# Side-chain edits in a minibinder against a DUF960 family protein

The starting design was a 74-residue minibinder set against a DUF960 family protein from Brochothrix thermosphacta.

Target sequence: MIDKYVTRVAHTEIPFVLQQLIWRLYERGYPETKKQDYLQVFIINREEGYTKITMKQERPMEKQVIPINQLFDFNGSVWLIKENEYIVMMLPSDY

Starting binder: VFDEEVEYELKALQLMQLVGGSVTVEYPNDDIAKVTAHPLISLEEVVEIVKKYPDASDEELQKLIKEYREKKAQ

A model of the two together, with the target as the first chain:
């Protein structure tokens, strides 16, 4: 299996359950295609009473919005960057 | 509006964190952590327990998960 890493800042700032959910959404993929780009962007927005997760990639261009029936103590972007044998979860500031 | 399967998976992830679930986080250095899954009980198995007992409290679900792991290990 491919090794999964998270930066120290991302691990500290992203609630652990949300980190795990992001991994599950990555594994679930997009409804239109299973082809995944090396960069996955997850935009986490706190809405009124729920969380909106926007998952997107550039090549092929795909986007999905996943509303979550709870709030997380995090608001911002999370990147998954795939290398040959690793995937790293990070904040944009880690790049 | 809300995806039922995603909501079940989220509940299962929360319970796994409470009972010492199937994921280990290791720190090979100060800048990065490695996430490793363990085979004792899968997320899918916890999701099935959550679906089977819709009226159970979080405490009851944790107990059921622990009992399931013990039975499986026999």

The binder's first helix lay across target V17, Q20, L21, R24 and residues 66–72, with binder F2 packed against target Y50 and P67–N69. Its second strand and the preceding loop formed backbone hydrogen bonds with target K4, V6 and R8. Binder D3, E9 and E44 formed salt bridges with target arginines.

All structures and outcomes here were computed, and none was confirmed by experiment. Each trial was made on, and compared with, the best design so far, called the parent.

## 1. V1M and K34Y

After V1M and K34Y, predicted affinity was about the same. Binder M1 packed against target Y50 and P67. On strand 2, Y34 packed against target K4 and Y5 but gave up the lysine's salt bridge to target D3, possibly an even exchange. Neither edit was kept.

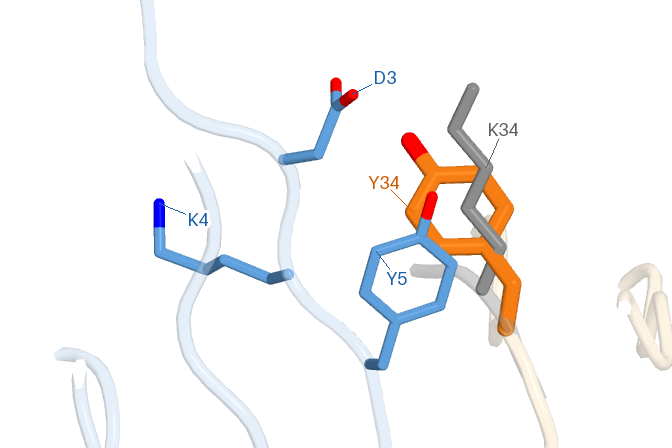
K34Y beside target D3, K4 and Y5, with the old side chain gray, the new one orange and target residues blue. The close-ups each come from a single predicted structure, whose polar contacts are dashed; only those that persist from model to model count as bonds in the text.

## 2. V6A

With V6A, modelled binding moved upward, and the edit was kept. In helix 1, valine had packed against target I66, whereas alanine only grazed target L21, L25, R28, I66 and I68. Binder D3 gained packing with target I66 and a backbone hydrogen bond to P67, and binder E5 formed a salt bridge with target R28, although binder V35 lost its backbone bond to target K4. The smaller side chain probably let the helix seat better.

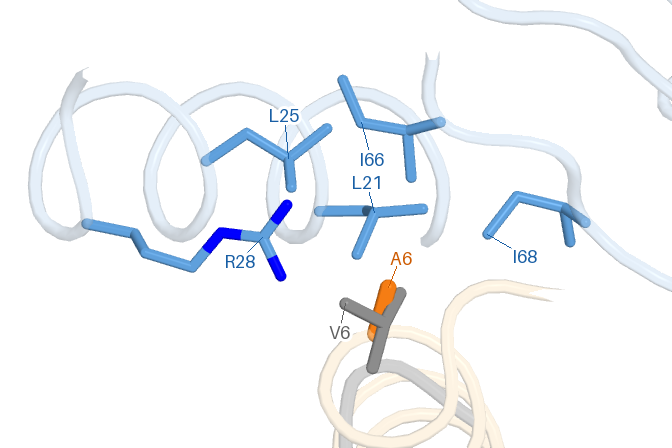
V6A among target L21, L25, R28, I66 and I68.

## 3. P28D and L43F

P28D with L43F registered as probably neutral for predicted affinity and was dropped. On strand 1, aspartate lost the proline's packing against target Y5. In helix 2, phenylalanine packed against target R24 as leucine had, with no evident benefit from the ring.

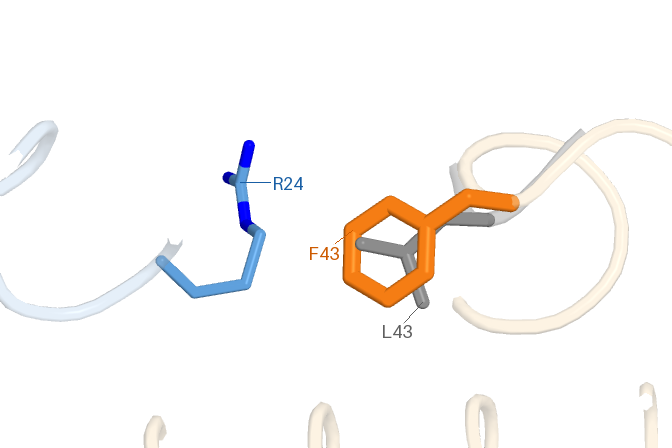
L43F beside target R24.

## 4. V1Q and P28V

Relative to the parent, V1Q and P28V strengthened the predicted association, and both were kept. Binder position 1 still only brushed target P67, and position 28 still packed against target Y5. Binder V35 regained its backbone bond to target K4, while binder V25 took over its packing against target H11 and F16. Valine suits a strand better than proline, which may have helped, but neither edit was tested alone.

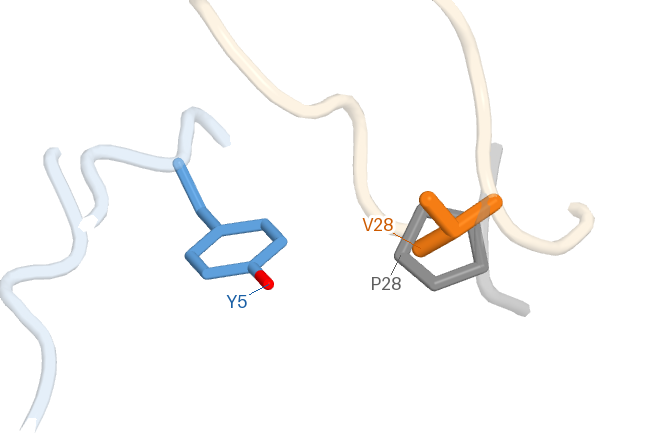
P28V beside target Y5.

## 5. A6L and D31T

A6L and D31T were predicted to be severely detrimental to binding and were discarded. No reliable pose emerged, so new contacts could not be read. Leucine may have crowded the space near target L21 and I66, consistent with alanine outperforming valine. However, binder D31, whose backbone had bonded to target R8, could equally have mattered.

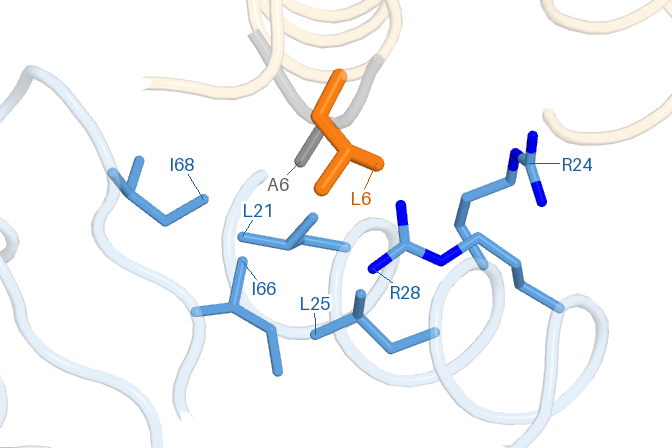
A6L with target L21, R24, L25, R28, I66 and I68.

## 6. Q1I and Y27E

The computed outcome for Q1I and Y27E was a loss, and the parent stood. Binder position 1 remained marginal. On strand 1, Y27 had packed against target R8, but glutamate held no lasting contact despite its complementary charge. Losing the ring was the likelier cause.

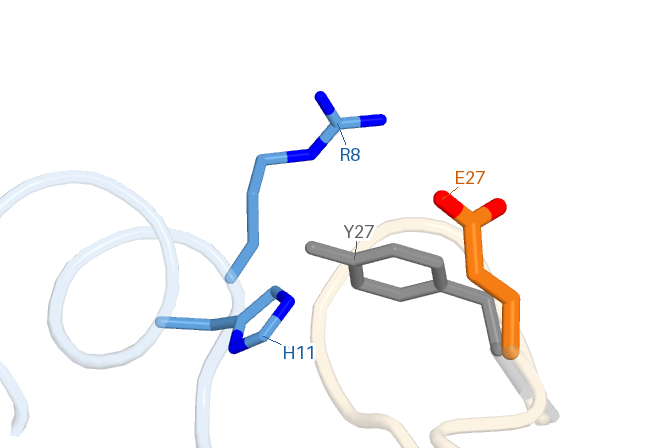
Y27E near target R8 and H11.

## 7. V23L and D31P

After V23L and D31P, predicted affinity was much lower, and both were dropped. On strand 1, L23 retained packing against target F16 and reached Q20. Binder P31 preserved the backbone bond with target R8, while binder D30 traded its hydrogen bond to R8 for a salt bridge. These modest changes did not explain so large a loss, though proline may have strained the loop.

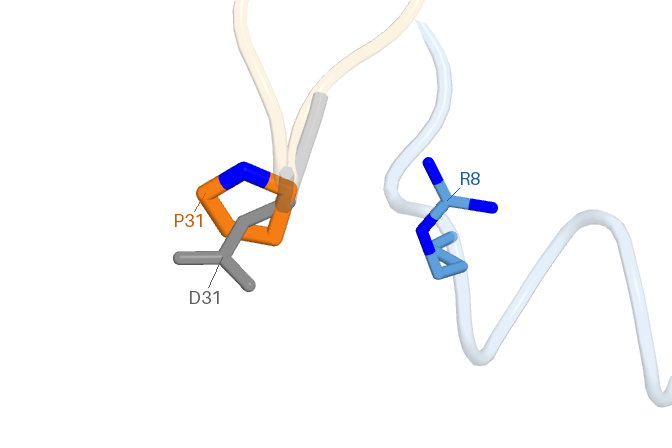
D31P beside target R8.

## 8. Y27F

Modelled binding moved neither up nor down appreciably with Y27F, which was not adopted. Phenylalanine still packed against target R8 and also met H11. The tyrosine hydroxyl thus appeared dispensable when the ring remained.

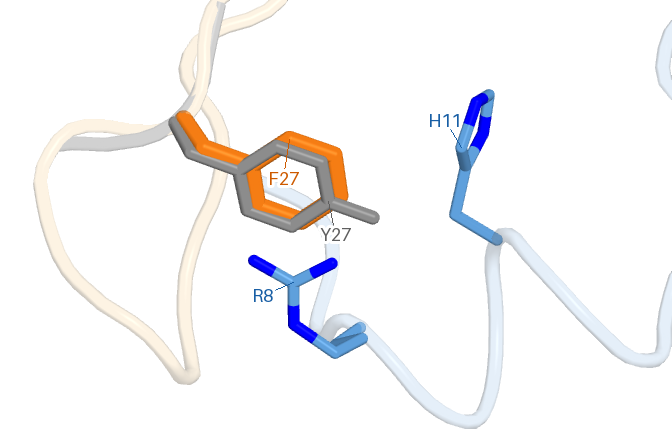
Y27F beside target R8 and H11.

## 9. Q17Y and V23T

Q17Y with V23T signalled a loss of predicted affinity and was rejected. In helix 1, Y17 packed against target F16, V17 and Q20, where glutamine had made only slight contact. Binder T23 still met target F16. The pose shifted, and binder F2 left target Y50, P67 and I68 for I66. The bulky tyrosine may have displaced the helix, though its effect was not isolated.

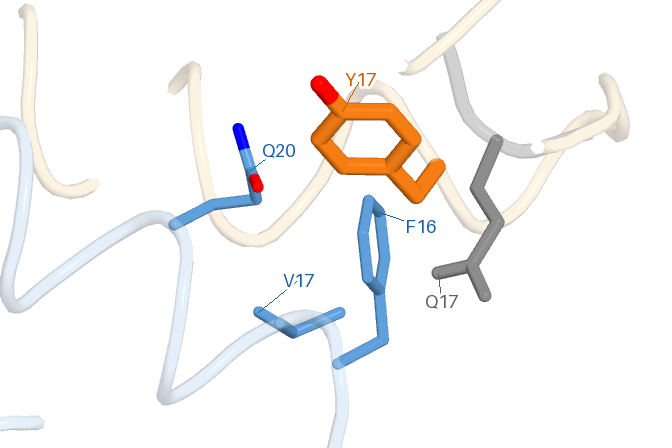
Q17Y beside target F16, V17 and Q20.

## 10. N29G and D30N

N29G and D30N left the predicted association essentially unaltered and were not kept. Binder position 29 still only skimmed target R8. In the loop, N30 preserved the hydrogen bond to R8, and binder D31 gained a salt bridge with it, perhaps offsetting the removed charge.

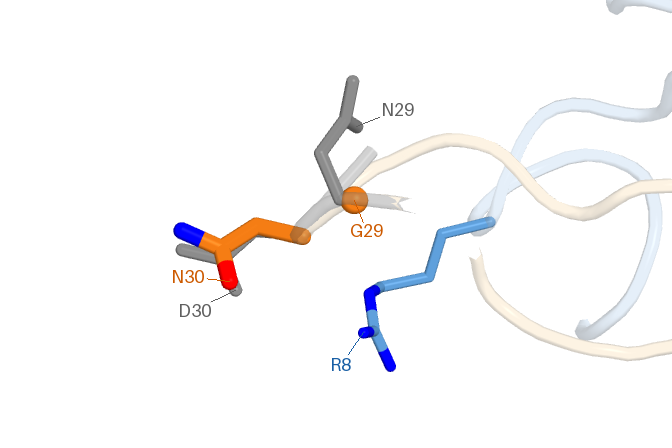
N29G and D30N beside target R8.

## 11. L10M

L10M was predicted to be detrimental to binding and was rejected. In helix 1, leucine had packed against target Q70 and F72, and methionine added V17 and I68. The wider contact did not explain the loss. Leucine's branched, less flexible side chain may have fitted this largely hydrophobic patch better.

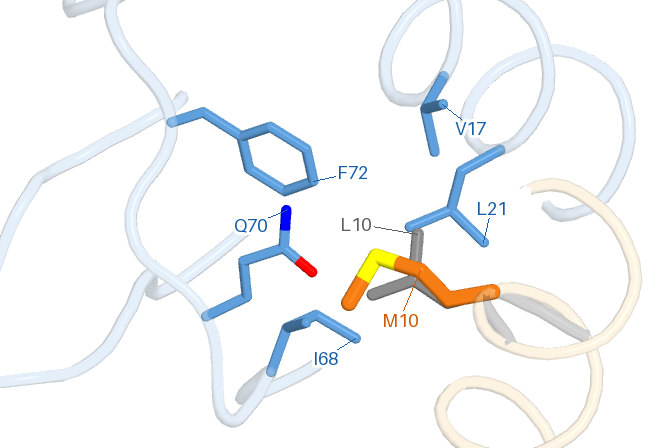
L10M among target V17, L21, I68, Q70 and F72.

## 12. Q17N and V46A

The computed outcome for Q17N and V46A was a gain, and both were carried forward. Binder N17 formed a hydrogen bond to target Q20 that the longer glutamine had lacked. Binder L10 gained packing against target V17, binder L13 lost target L21, and binder V35 replaced V25 against target H11 and F16. Position 46, in helix 2, had no persistent target contact before or after. The new bond was a plausible cause, but an indirect effect of V46A remained possible.

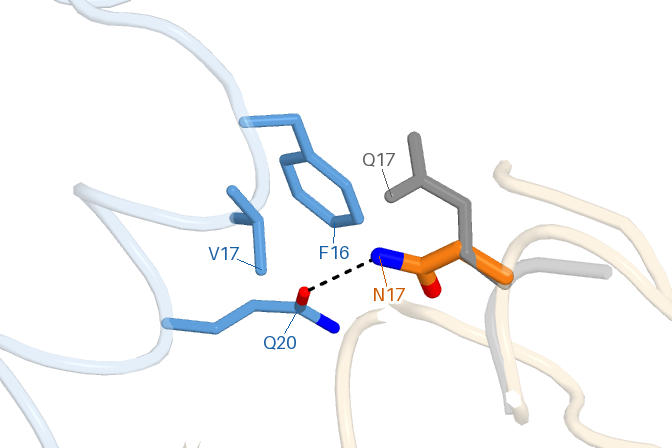
Q17N beside target F16, V17 and Q20.

## 13. E9N and Y27R

After E9N and Y27R, predicted affinity was lower, and the parent was retained. In helix 1, N9 kept its packing against target R24 but lost the salt bridge, although binder E5 gained one there. Binder R27 replaced aromatic packing with a positive charge close to target R8. Either change could have hurt at this arginine-rich surface.

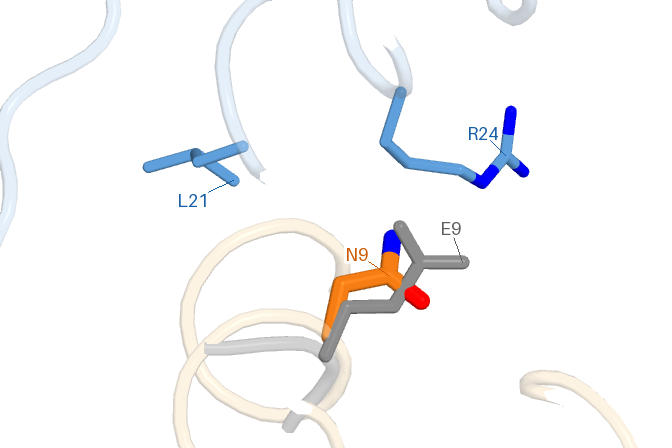
E9N near target L21 and R24.

## 14. E7K

With E7K, modelled binding stayed about level, and the edit was dropped. In helix 1, glutamate had packed against target I68 and N69 and hydrogen-bonded to the N69 backbone. Lysine made no sustained contact, suggesting those interactions contributed little.

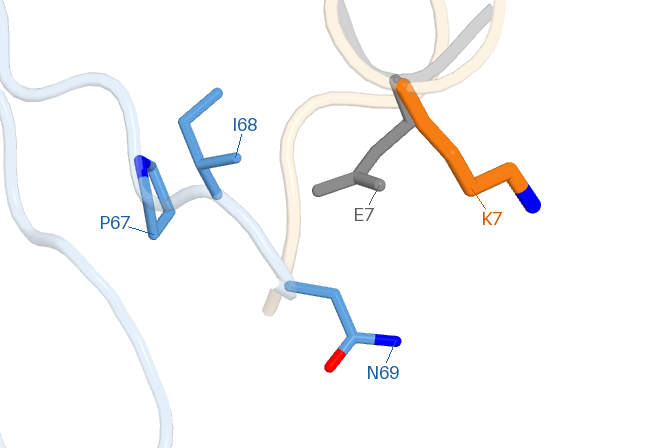
E7K near target P67, I68 and N69.

## 15. E5D

E5D registered as probably neutral for predicted affinity and was not kept. The shorter aspartate in helix 1 lost the salt bridge and only grazed target R28. That bridge appeared dispensable, perhaps because binder D3 also paired with R28.

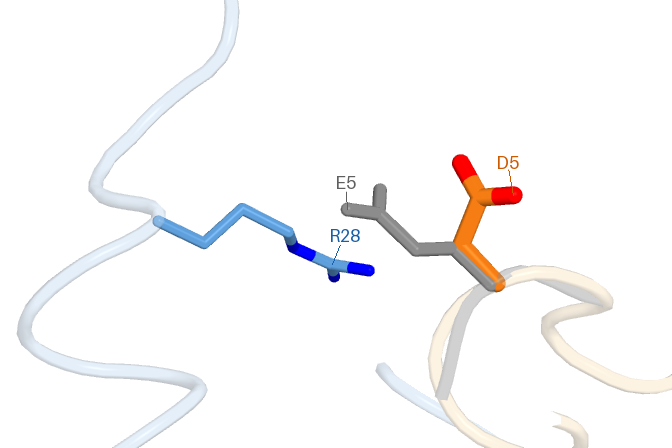
E5D near target R28.

## 16. V25T and D30N

Relative to the parent, V25T and D30N did not noticeably alter the predicted association, and neither was adopted. On strand 1, threonine brushed target H11 as valine had. Binder N30 again retained the hydrogen bond to target R8, which evidently needed no negative charge.

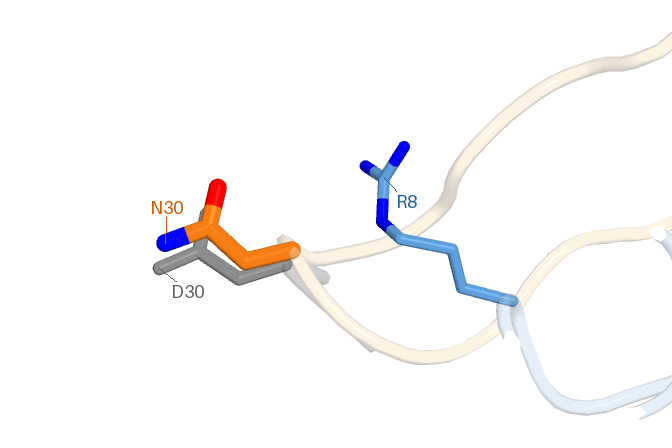
D30N beside target R8.

## 17. V28I

V28I was predicted to be neutral for binding, so valine stayed. Both β-branched side chains packed against target Y5, and the extra carbon found no new partner.

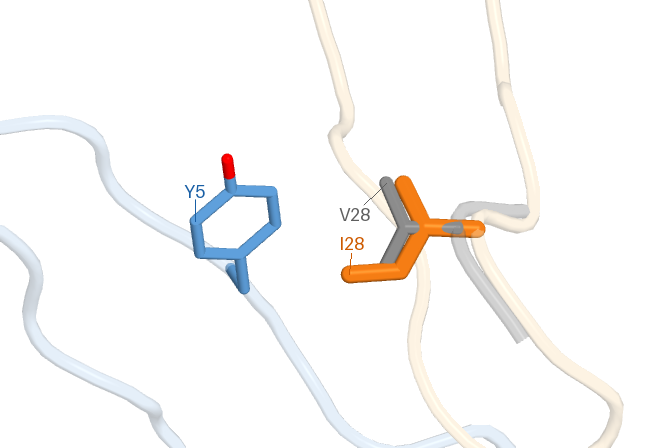
V28I beside target Y5.

## 18. A33I

The computed outcome for A33I was a wash, and it was not kept. On strand 2, isoleucine preserved the backbone bond with target V6 and added packing against V6 and H11, without apparent benefit.

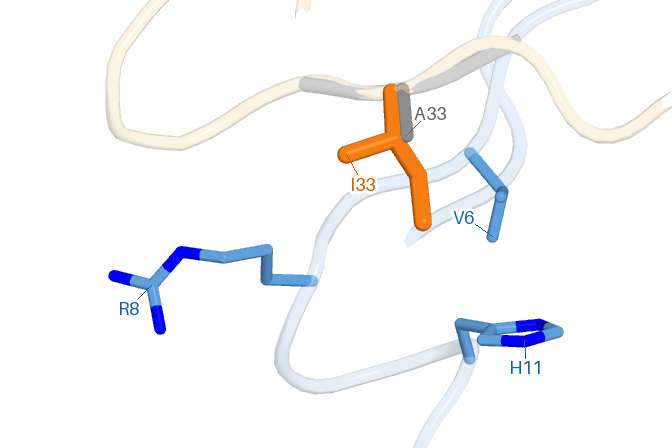
A33I beside target V6, R8 and H11.

## 19. E7Q and A33G

After E7Q and A33G, predicted affinity was about the same, and the parent stood. Binder Q7 reproduced glutamate's contacts with target I68 and N69. Binder G33 kept the backbone bond with target V6, suggesting that this position worked mainly through its backbone.

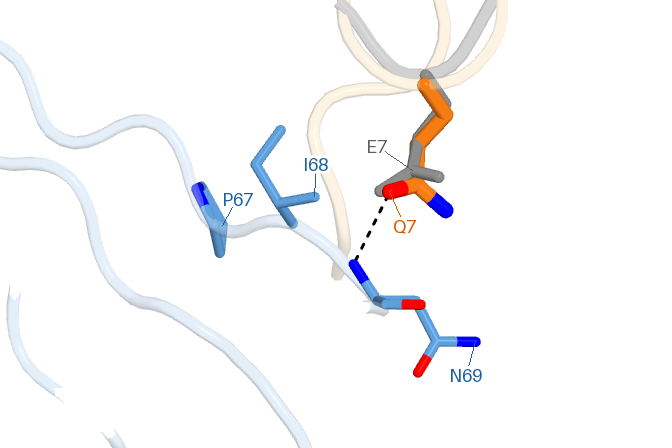
E7Q beside target P67, I68 and N69.

## The final design and what the target favors

The best design came from trial 12 and carried V1Q, V6A, Q17N, P28V and V46A. It had a confidently modelled interface and was predicted to bind far better than the start.

Final binder: QFDEEAEYELKALQLMNLVGGSVTVEYVNDDIAKVTAHPLISLEEAVEIVKKYPDASDEELQKLIKEYREKKAQ

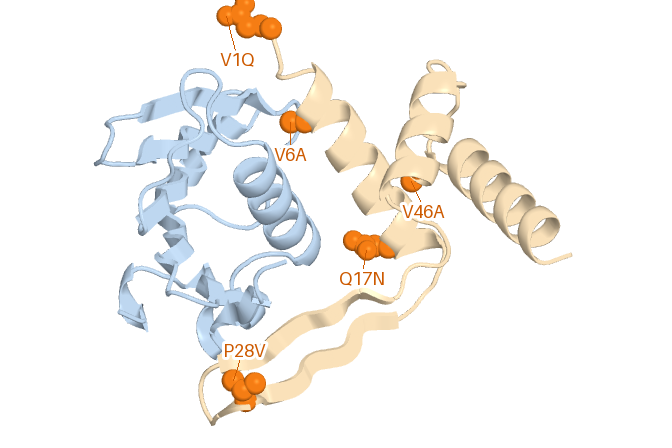
The final complex, with the target pale blue, the binder pale orange and side chains that differ from the start as orange spheres.

Along helix 1, the predictions favored fit over bulk. The clearest preferences, each from a single edit, were alanine over valine at binder position 6 and leucine over methionine at 10. A short polar residue at 17, bonding to target Q20, was favored as part of a pair. Binder F2, against target Y50 and P67–N69, and the acids D3 and E9, against target R28 and R24, also carried the modelled interface, though none was edited alone.

Along the strands, the predictions favored an aromatic ring at binder position 27 against target R8, a β-branched hydrophobic residue at 28 against target Y5, and backbone bonds from 31 and 33 to target R8 and V6. Binder positions 5, 7, 30 and 33 tolerated the substitutions tried.

The changes to avoid, beyond those single-edit preferences, were seen only in pairs and so remained tentative: large side chains at binder positions 6 and 17, a charge at 27, loss of the acid at 9, and replacement of V23 or D31. Added contacts alone were no reliable sign of better predicted binding.